The starting design was a helical minibinder of 86 residues, set against a UBC core domain-containing protein from Ascomycota.

Target sequence: MSSIRNKRLAKELKTISTQSHRGISVSAPSLEEILVVLEISDNPLYGDRYTLRMRVPAQYPIESPETQFIVTAGSPRVPLHPHVYSNGHICLDILYSGWSPVHGIMSLALSIQSMLAGNTLAQRPPDDEQYSGRVGAQSSKKTQFVFHDDTV

Starting design: SKKLIRKMEKLIKLYEEYKKLGGKNKELNSEGEALIKMFDLLMEERKKGNFELAEKLAKVIEDFEEDIEEYAEELEKMIEELKEQQ

Predicted complex (target, then binder):
């Protein structure tokens, strides 16, 4: 009886199904896993489609969805960005310390789309190799991100 | 609103009594913790003076107003059952 999570998600998915957002396509194979396909129209760095996997925890919306980029047939690579690790983990505060139950699936999708749209640096985080090797397949909610450069 | 705050304060008292009596229903505990955590966030933002965010959080919690009432009734029933078991 995870009624709070499921009721919140059902309401969100209904709203998403009735409202169009440019470059954002949401599908819900289950109430525990949401897929979001992003397209970035105004940044030549990002010409592919990019897929987010959002795993919705039992304590949603108190806890944010576990969100990362994944590779699929239609989304062939993880976007190159100083806050996006090669394993698909995303260093963005709305997913962690900036999370609030007022946010949801679409606000996360919009935030990540905006993060890519505003970027001019085609690079990984400086600690990408160390991070990706250290955490392997761990959930991004169980790892810590390191920020070493205030200019990024 | 004052009405939402009163409903949540009642819920918190019932949840505390339920836990004190050894209530172990996994779903009731999960639902209670979620609602109470959302209310704690609301009250924290009000205390900080972040009234715009607090209003948004209140609207999130208000979406569950009927669920809050149903949950409180379920807690009352479980409390009575636990008291009968002593």

The binder's second and third helices lay across the target's N-terminal helix, around Ile4, Lys7, Arg8 and Lys11, and the loops carrying Ile62, Pro101 and Val102. All structures and binding outcomes described here were computed, and none was tested experimentally.

The first round made the edit E31N in the second helix, where Glu31 had packed against target Ser3 and Ile4. The predicted grip on the target tightened. Asn31 contacted target Met1 and Ile4 and hydrogen-bonded to the Ile4 backbone, while binder Ser30 bonded to target Gln59 and binder Ala34 reached Ile4. A short, neutral amide probably suited the exposed backbone. This variant became the running best.

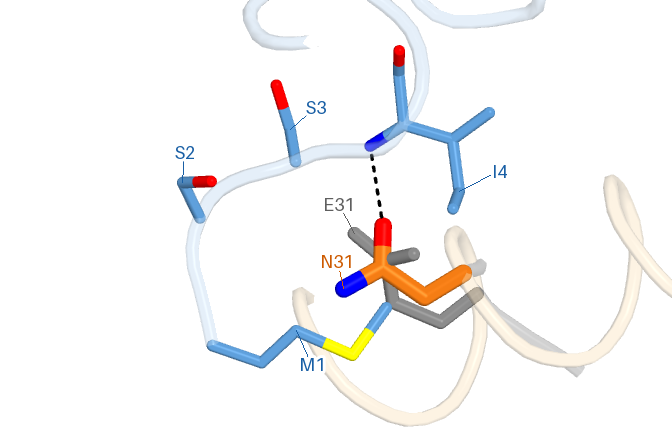
E31N beside target Met1, Ser2, Ser3 and Ile4, with the old side chain gray, the new one orange and target residues blue. The close-ups each come from a single predicted structure, whose polar contacts are dashed; the text goes by what most predictions agree on, which may be fewer bonds.

Next came E74L in the third helix, where Glu74 had only grazed target Met1. Relative to the running best, predicted affinity was neither raised nor lowered. Leucine was equally peripheral, probably burying little surface, and was not kept.

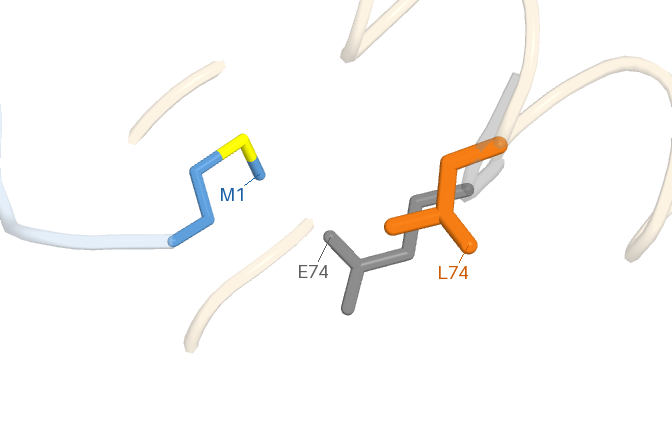
E74L beside target Met1.

Y71F removed the hydroxyl from Tyr71, which rested on target Met1. The change left computed affinity essentially unaltered and was set aside. Phenylalanine kept the contact, suggesting that the ring sufficed, although binder Ser30 lost its bond to target Gln59.

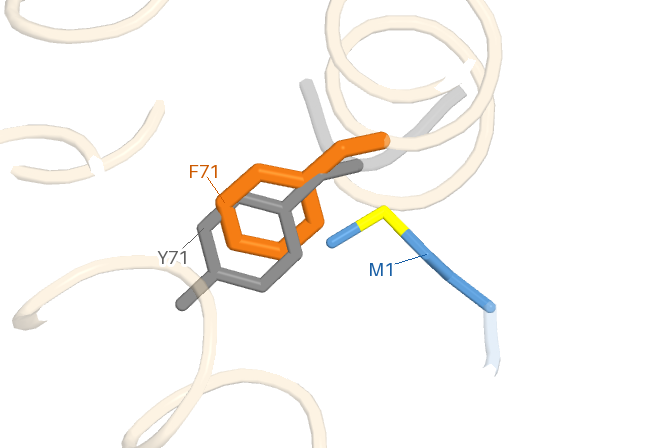
Y71F beside target Met1.

L35W enlarged a second-helix residue that packed against target Ile4. Predicted binding worsened sharply, and Leu35 stayed. Tryptophan still touched Ile4 and binder Glu27 reached target Met1, but Asn31 lost both its packing and its hydrogen bond with Ile4, and the Ser30 bond also disappeared. The bulky ring probably disturbed the neighboring fit.

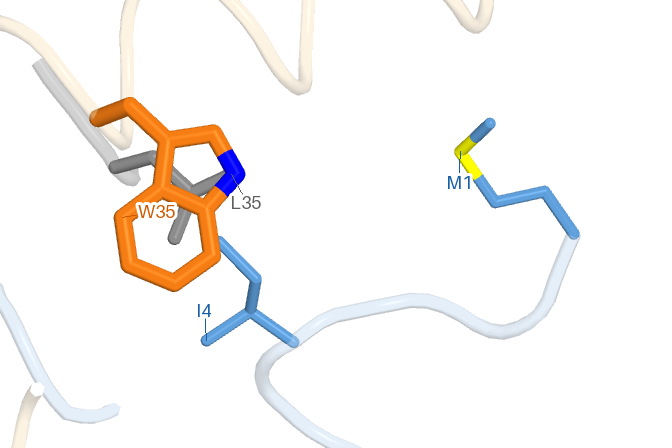
L35W beside target Met1 and Ile4.

D67L replaced Asp67, which touched target Met1 and formed a salt bridge with target Lys7. In the modelled complex, the variant bound about as favorably as the running best and was not adopted. Leucine contacted Met1, Ile4 and Lys7, while binder Asn31 lost touch with Met1. Added nonpolar packing may have offset the missing salt bridge.

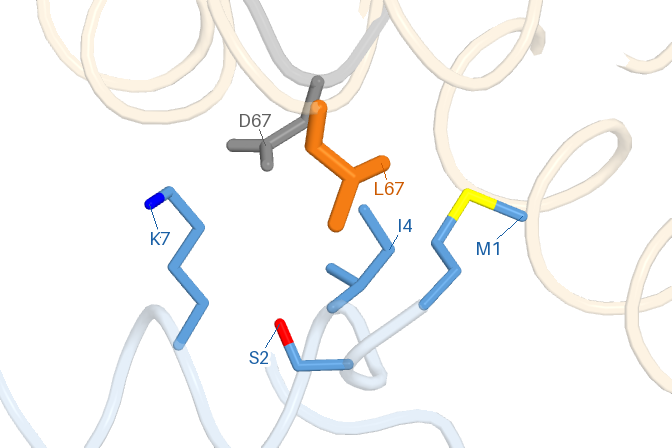
D67L beside target Met1, Ser2, Ile4 and Lys7.

K56Y put an aromatic ring in place of Lys56, which lay against target Val102. The predicted grip loosened greatly, and the edit was dropped. The complex could not be modelled reliably, so no new contacts could be read. A rigid ring may have fitted poorly where a flexible chain had lain.

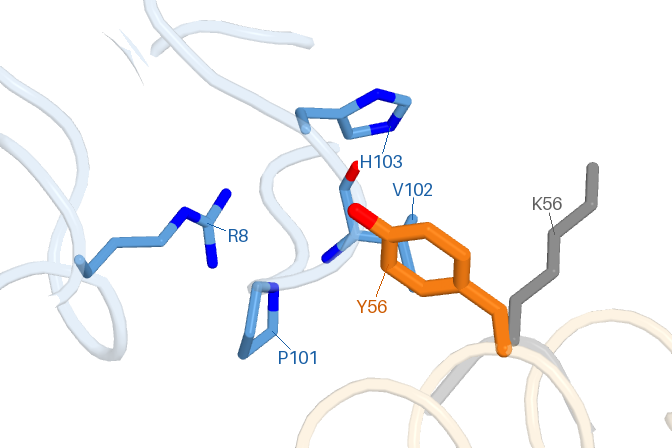
K56Y, laid onto the earlier design's pose, beside target Arg8, Pro101, Val102 and His103.

L53E introduced a charge at Leu53, another third-helix residue packed against target Val102. Predicted affinity rose relative to the running best, and the edit was carried forward. Glu53 merely brushed target Ser100 and Val102, so the contacts did not explain the gain. This edge position may have favored a side chain at ease in water.

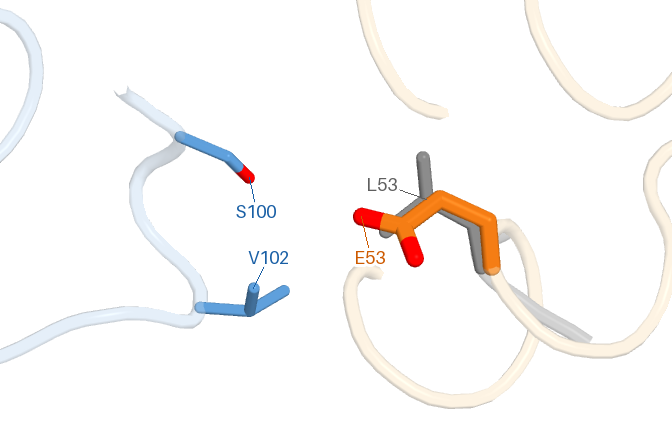
L53E beside target Ser100 and Val102.

L57V shortened Leu57, which contacted target Pro101 and Val102. The change decreased computed affinity and was discarded. Valine lost Pro101 and scarcely reached Val102, suggesting that leucine's length was needed to cover this nonpolar patch.

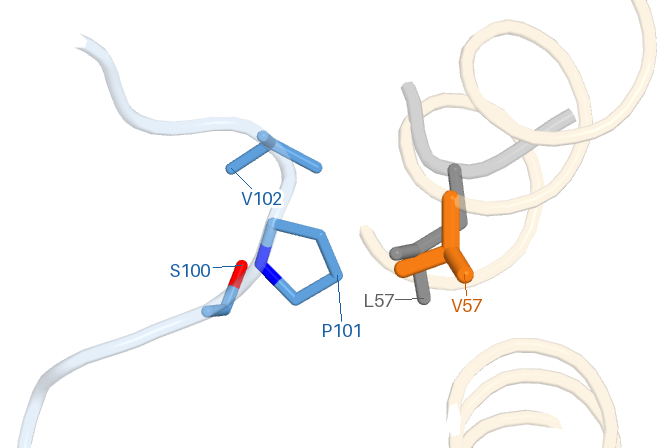
L57V beside target Ser100, Pro101 and Val102.

The following round combined E27Q, A58L and A72I. Glu27 had lightly touched target Met1, Ser2 and Ser3, whereas neither binder alanine had any lasting target contact. Predicted binding improved, and all three edits were kept. Gln27 packed against Ser3, and new hydrogen bonds joined binder Asn31 and Glu74 to the backbones of Ser2 and Met1, respectively, although binder Phe64 left target Lys7. Leu58 and Ile72 stayed out of the interface. A better-seated target N-terminus was a plausible cause, but no single edit could be credited.

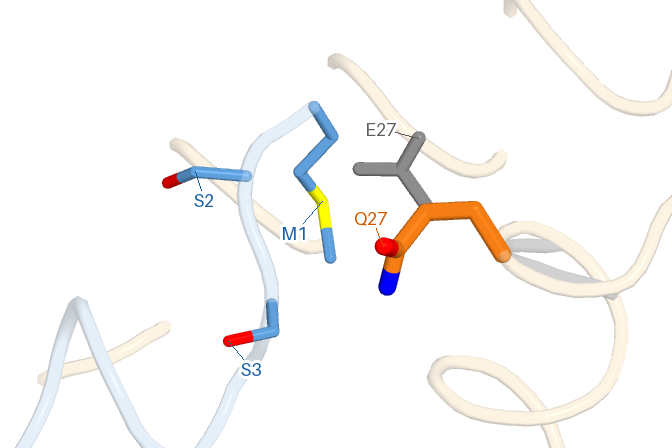
E27Q beside target Met1, Ser2 and Ser3.

L41M altered a second-helix leucine resting on target Pro101. The modelled variant bound about as favorably as the running best, which was retained. Methionine made the same contact, apparently an equivalent nonpolar partner for the proline ring.

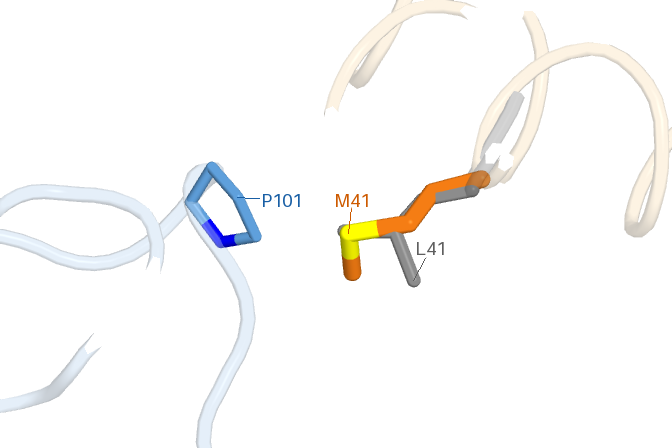
L41M beside target Pro101.

K37R, V60N and E70L were then made together. Lys37 had packed against target Ile62, Val60 against target Pro101 and Val102, and Glu70 against target Met1. The predicted grip loosened greatly, and none of the edits was kept. No dependable binding arrangement emerged. Placing polar asparagine on the nonpolar patch was a possible cause, but its effect was not isolated.

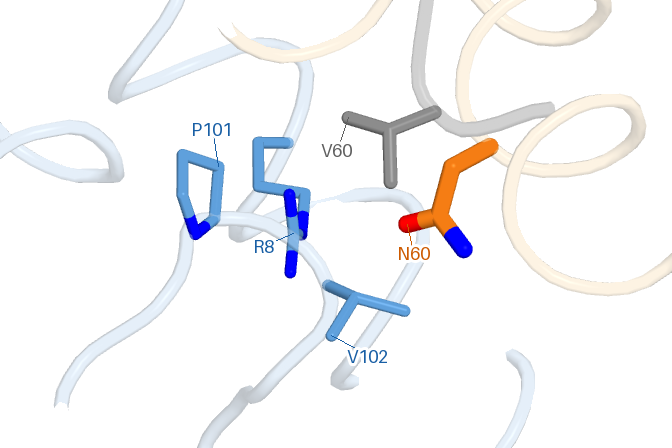
V60N beside target Arg8, Pro101 and Val102.

N31E restored the original glutamate in place of Asn31, which now touched target Met1 and Ile4 and bonded to the backbones of Ser2 and Ile4. Predicted affinity fell far below that of the running best, so Asn31 stayed. Glutamate kept the Ile4 bond and packed against Met1 and Ser3, but lost the Ser2 bond. Binder Gln27 replaced Glu74 in bonding to the Met1 backbone, while binder Ala34 left Ile4 and Asp67 left Met1. As in the first round, the shorter amide, which can both donate and accept hydrogen bonds, appeared to fit better.

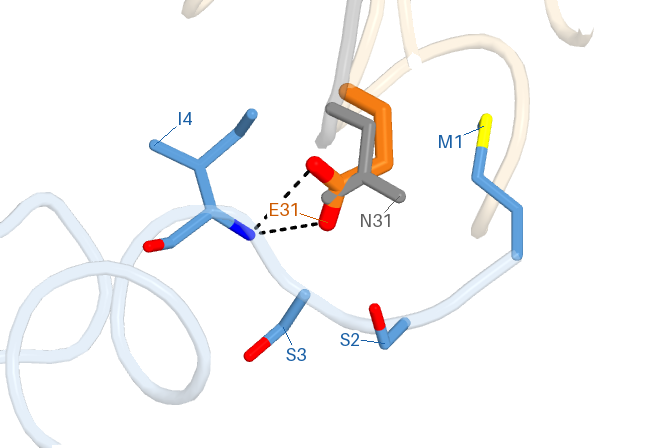
N31E beside target Met1, Ser2, Ser3 and Ile4.

L41K placed a charge on the residue covering target Pro101. The change decreased computed affinity and was rejected. Lysine contacted target Ser100 and Pro101, and binder Ser30 bonded to target Gln59, but binder Met38 lost target Ile62. Since methionine had been tolerated, the position probably preferred an uncharged, nonpolar chain.

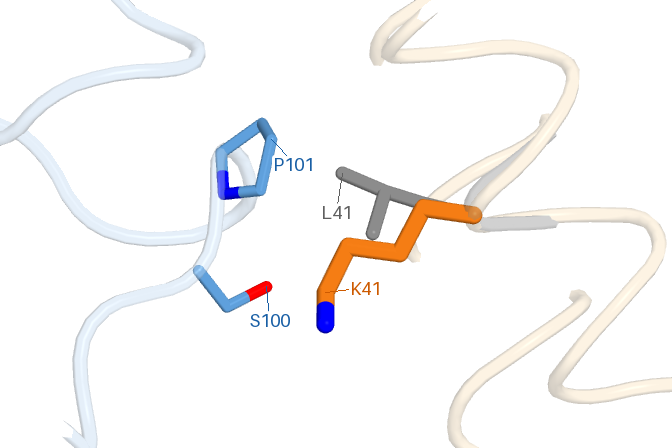
L41K beside target Ser100 and Pro101.

A34I enlarged Ala34, a second-helix residue touching only target Ile4. Predicted binding improved, giving a new running best. Isoleucine spanned target Ile4, Gln59 and Ile62, and binder Asp67 also reached Ile4. The larger side chain probably filled space between the target's helix and the adjacent loop.

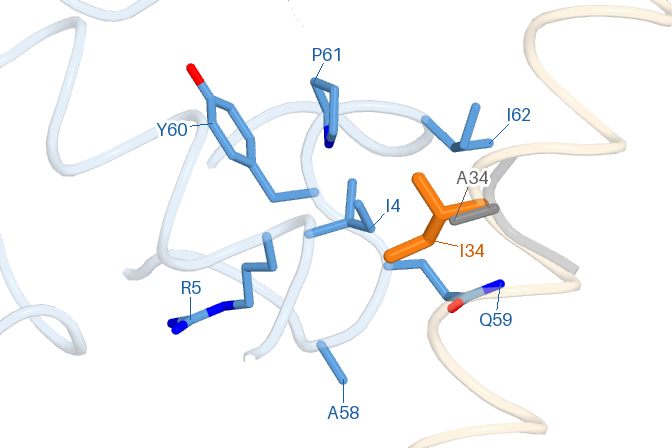
A34I beside target Ile4, Arg5 and the loop from Ala58 to Ile62.

M78E changed Met78, a third-helix residue with no persistent target contact. In the modelled complex, the variant bound about as favorably as the running best and was not carried forward. Glu78 likewise stayed clear of the target. Binder Asn31 gained contact with target Ser3 and binder Glu33 bonded to target Gln59, without evident benefit.

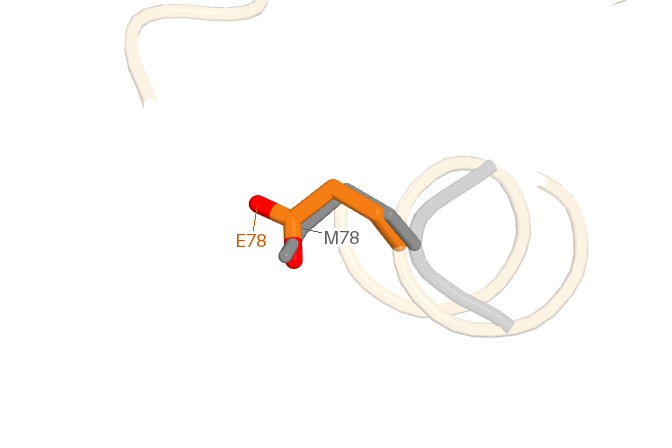
M78E, with no target residue close enough to be drawn.

L35I exchanged Leu35, packed against target Ile4, for its isomer. The predicted grip loosened, and leucine was retained. Ile35 still touched Ile4, but binder Asp67 no longer did, and binder Met38 traded target Pro101 for Pro61. Together with the tryptophan result, this suggested that the position depended on leucine's shape as well as its nonpolar character.

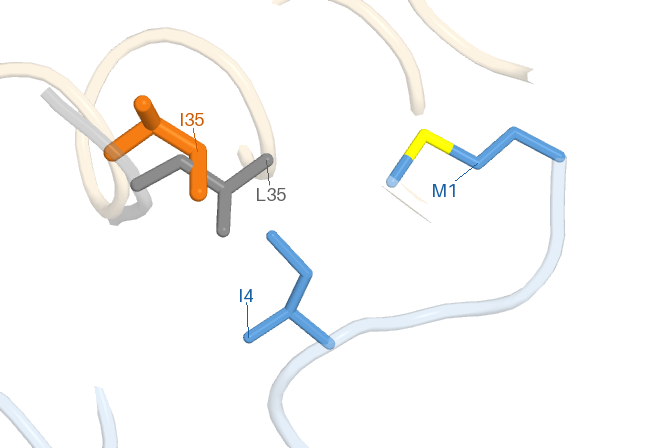
L35I beside target Met1 and Ile4.

The best design overall carried E27Q, E31N, A34I, L53E, A58L and A72I. It was predicted to bind far better than the starting design, with a confidently modelled interface.

Final design: SKKLIRKMEKLIKLYEEYKKLGGKNKQLNSNGEILIKMFDLLMEERKKGNFEEAEKLLKVIEDFEEDIEEYIEELEKMIEELKEQQ

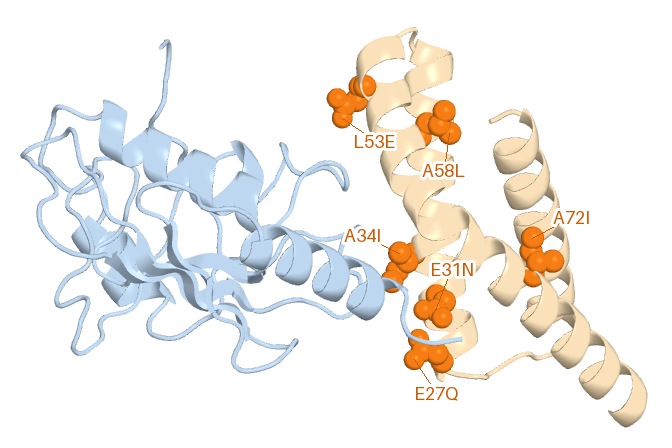
The whole final complex, with the target pale blue, the binder pale orange and side chains that differ from the start as orange spheres.

The predictions favored a binder that paired with the target's N-terminal backbone and closely covered two nonpolar patches. At the N-terminus, binder position 31 did best with asparagine's short amide. Around target Ile4 and Ile62, the preference was for isoleucine over alanine at 34 and for leucine at 35, with Met38 and Phe64 contributing packing but untested. Over target Pro101 and Val102, it was for leucine or methionine at 41, leucine at 57 and flexible lysine at 56, alongside Val60, with glutamate at the edge position 53. Positions 67, 71, 74 and 78 tolerated the substitutions tried. The predictions argued against glutamate at 31, tryptophan or isoleucine at 35, lysine at 41, tyrosine at 56, valine at 57, and the combination of K37R, V60N and E70L.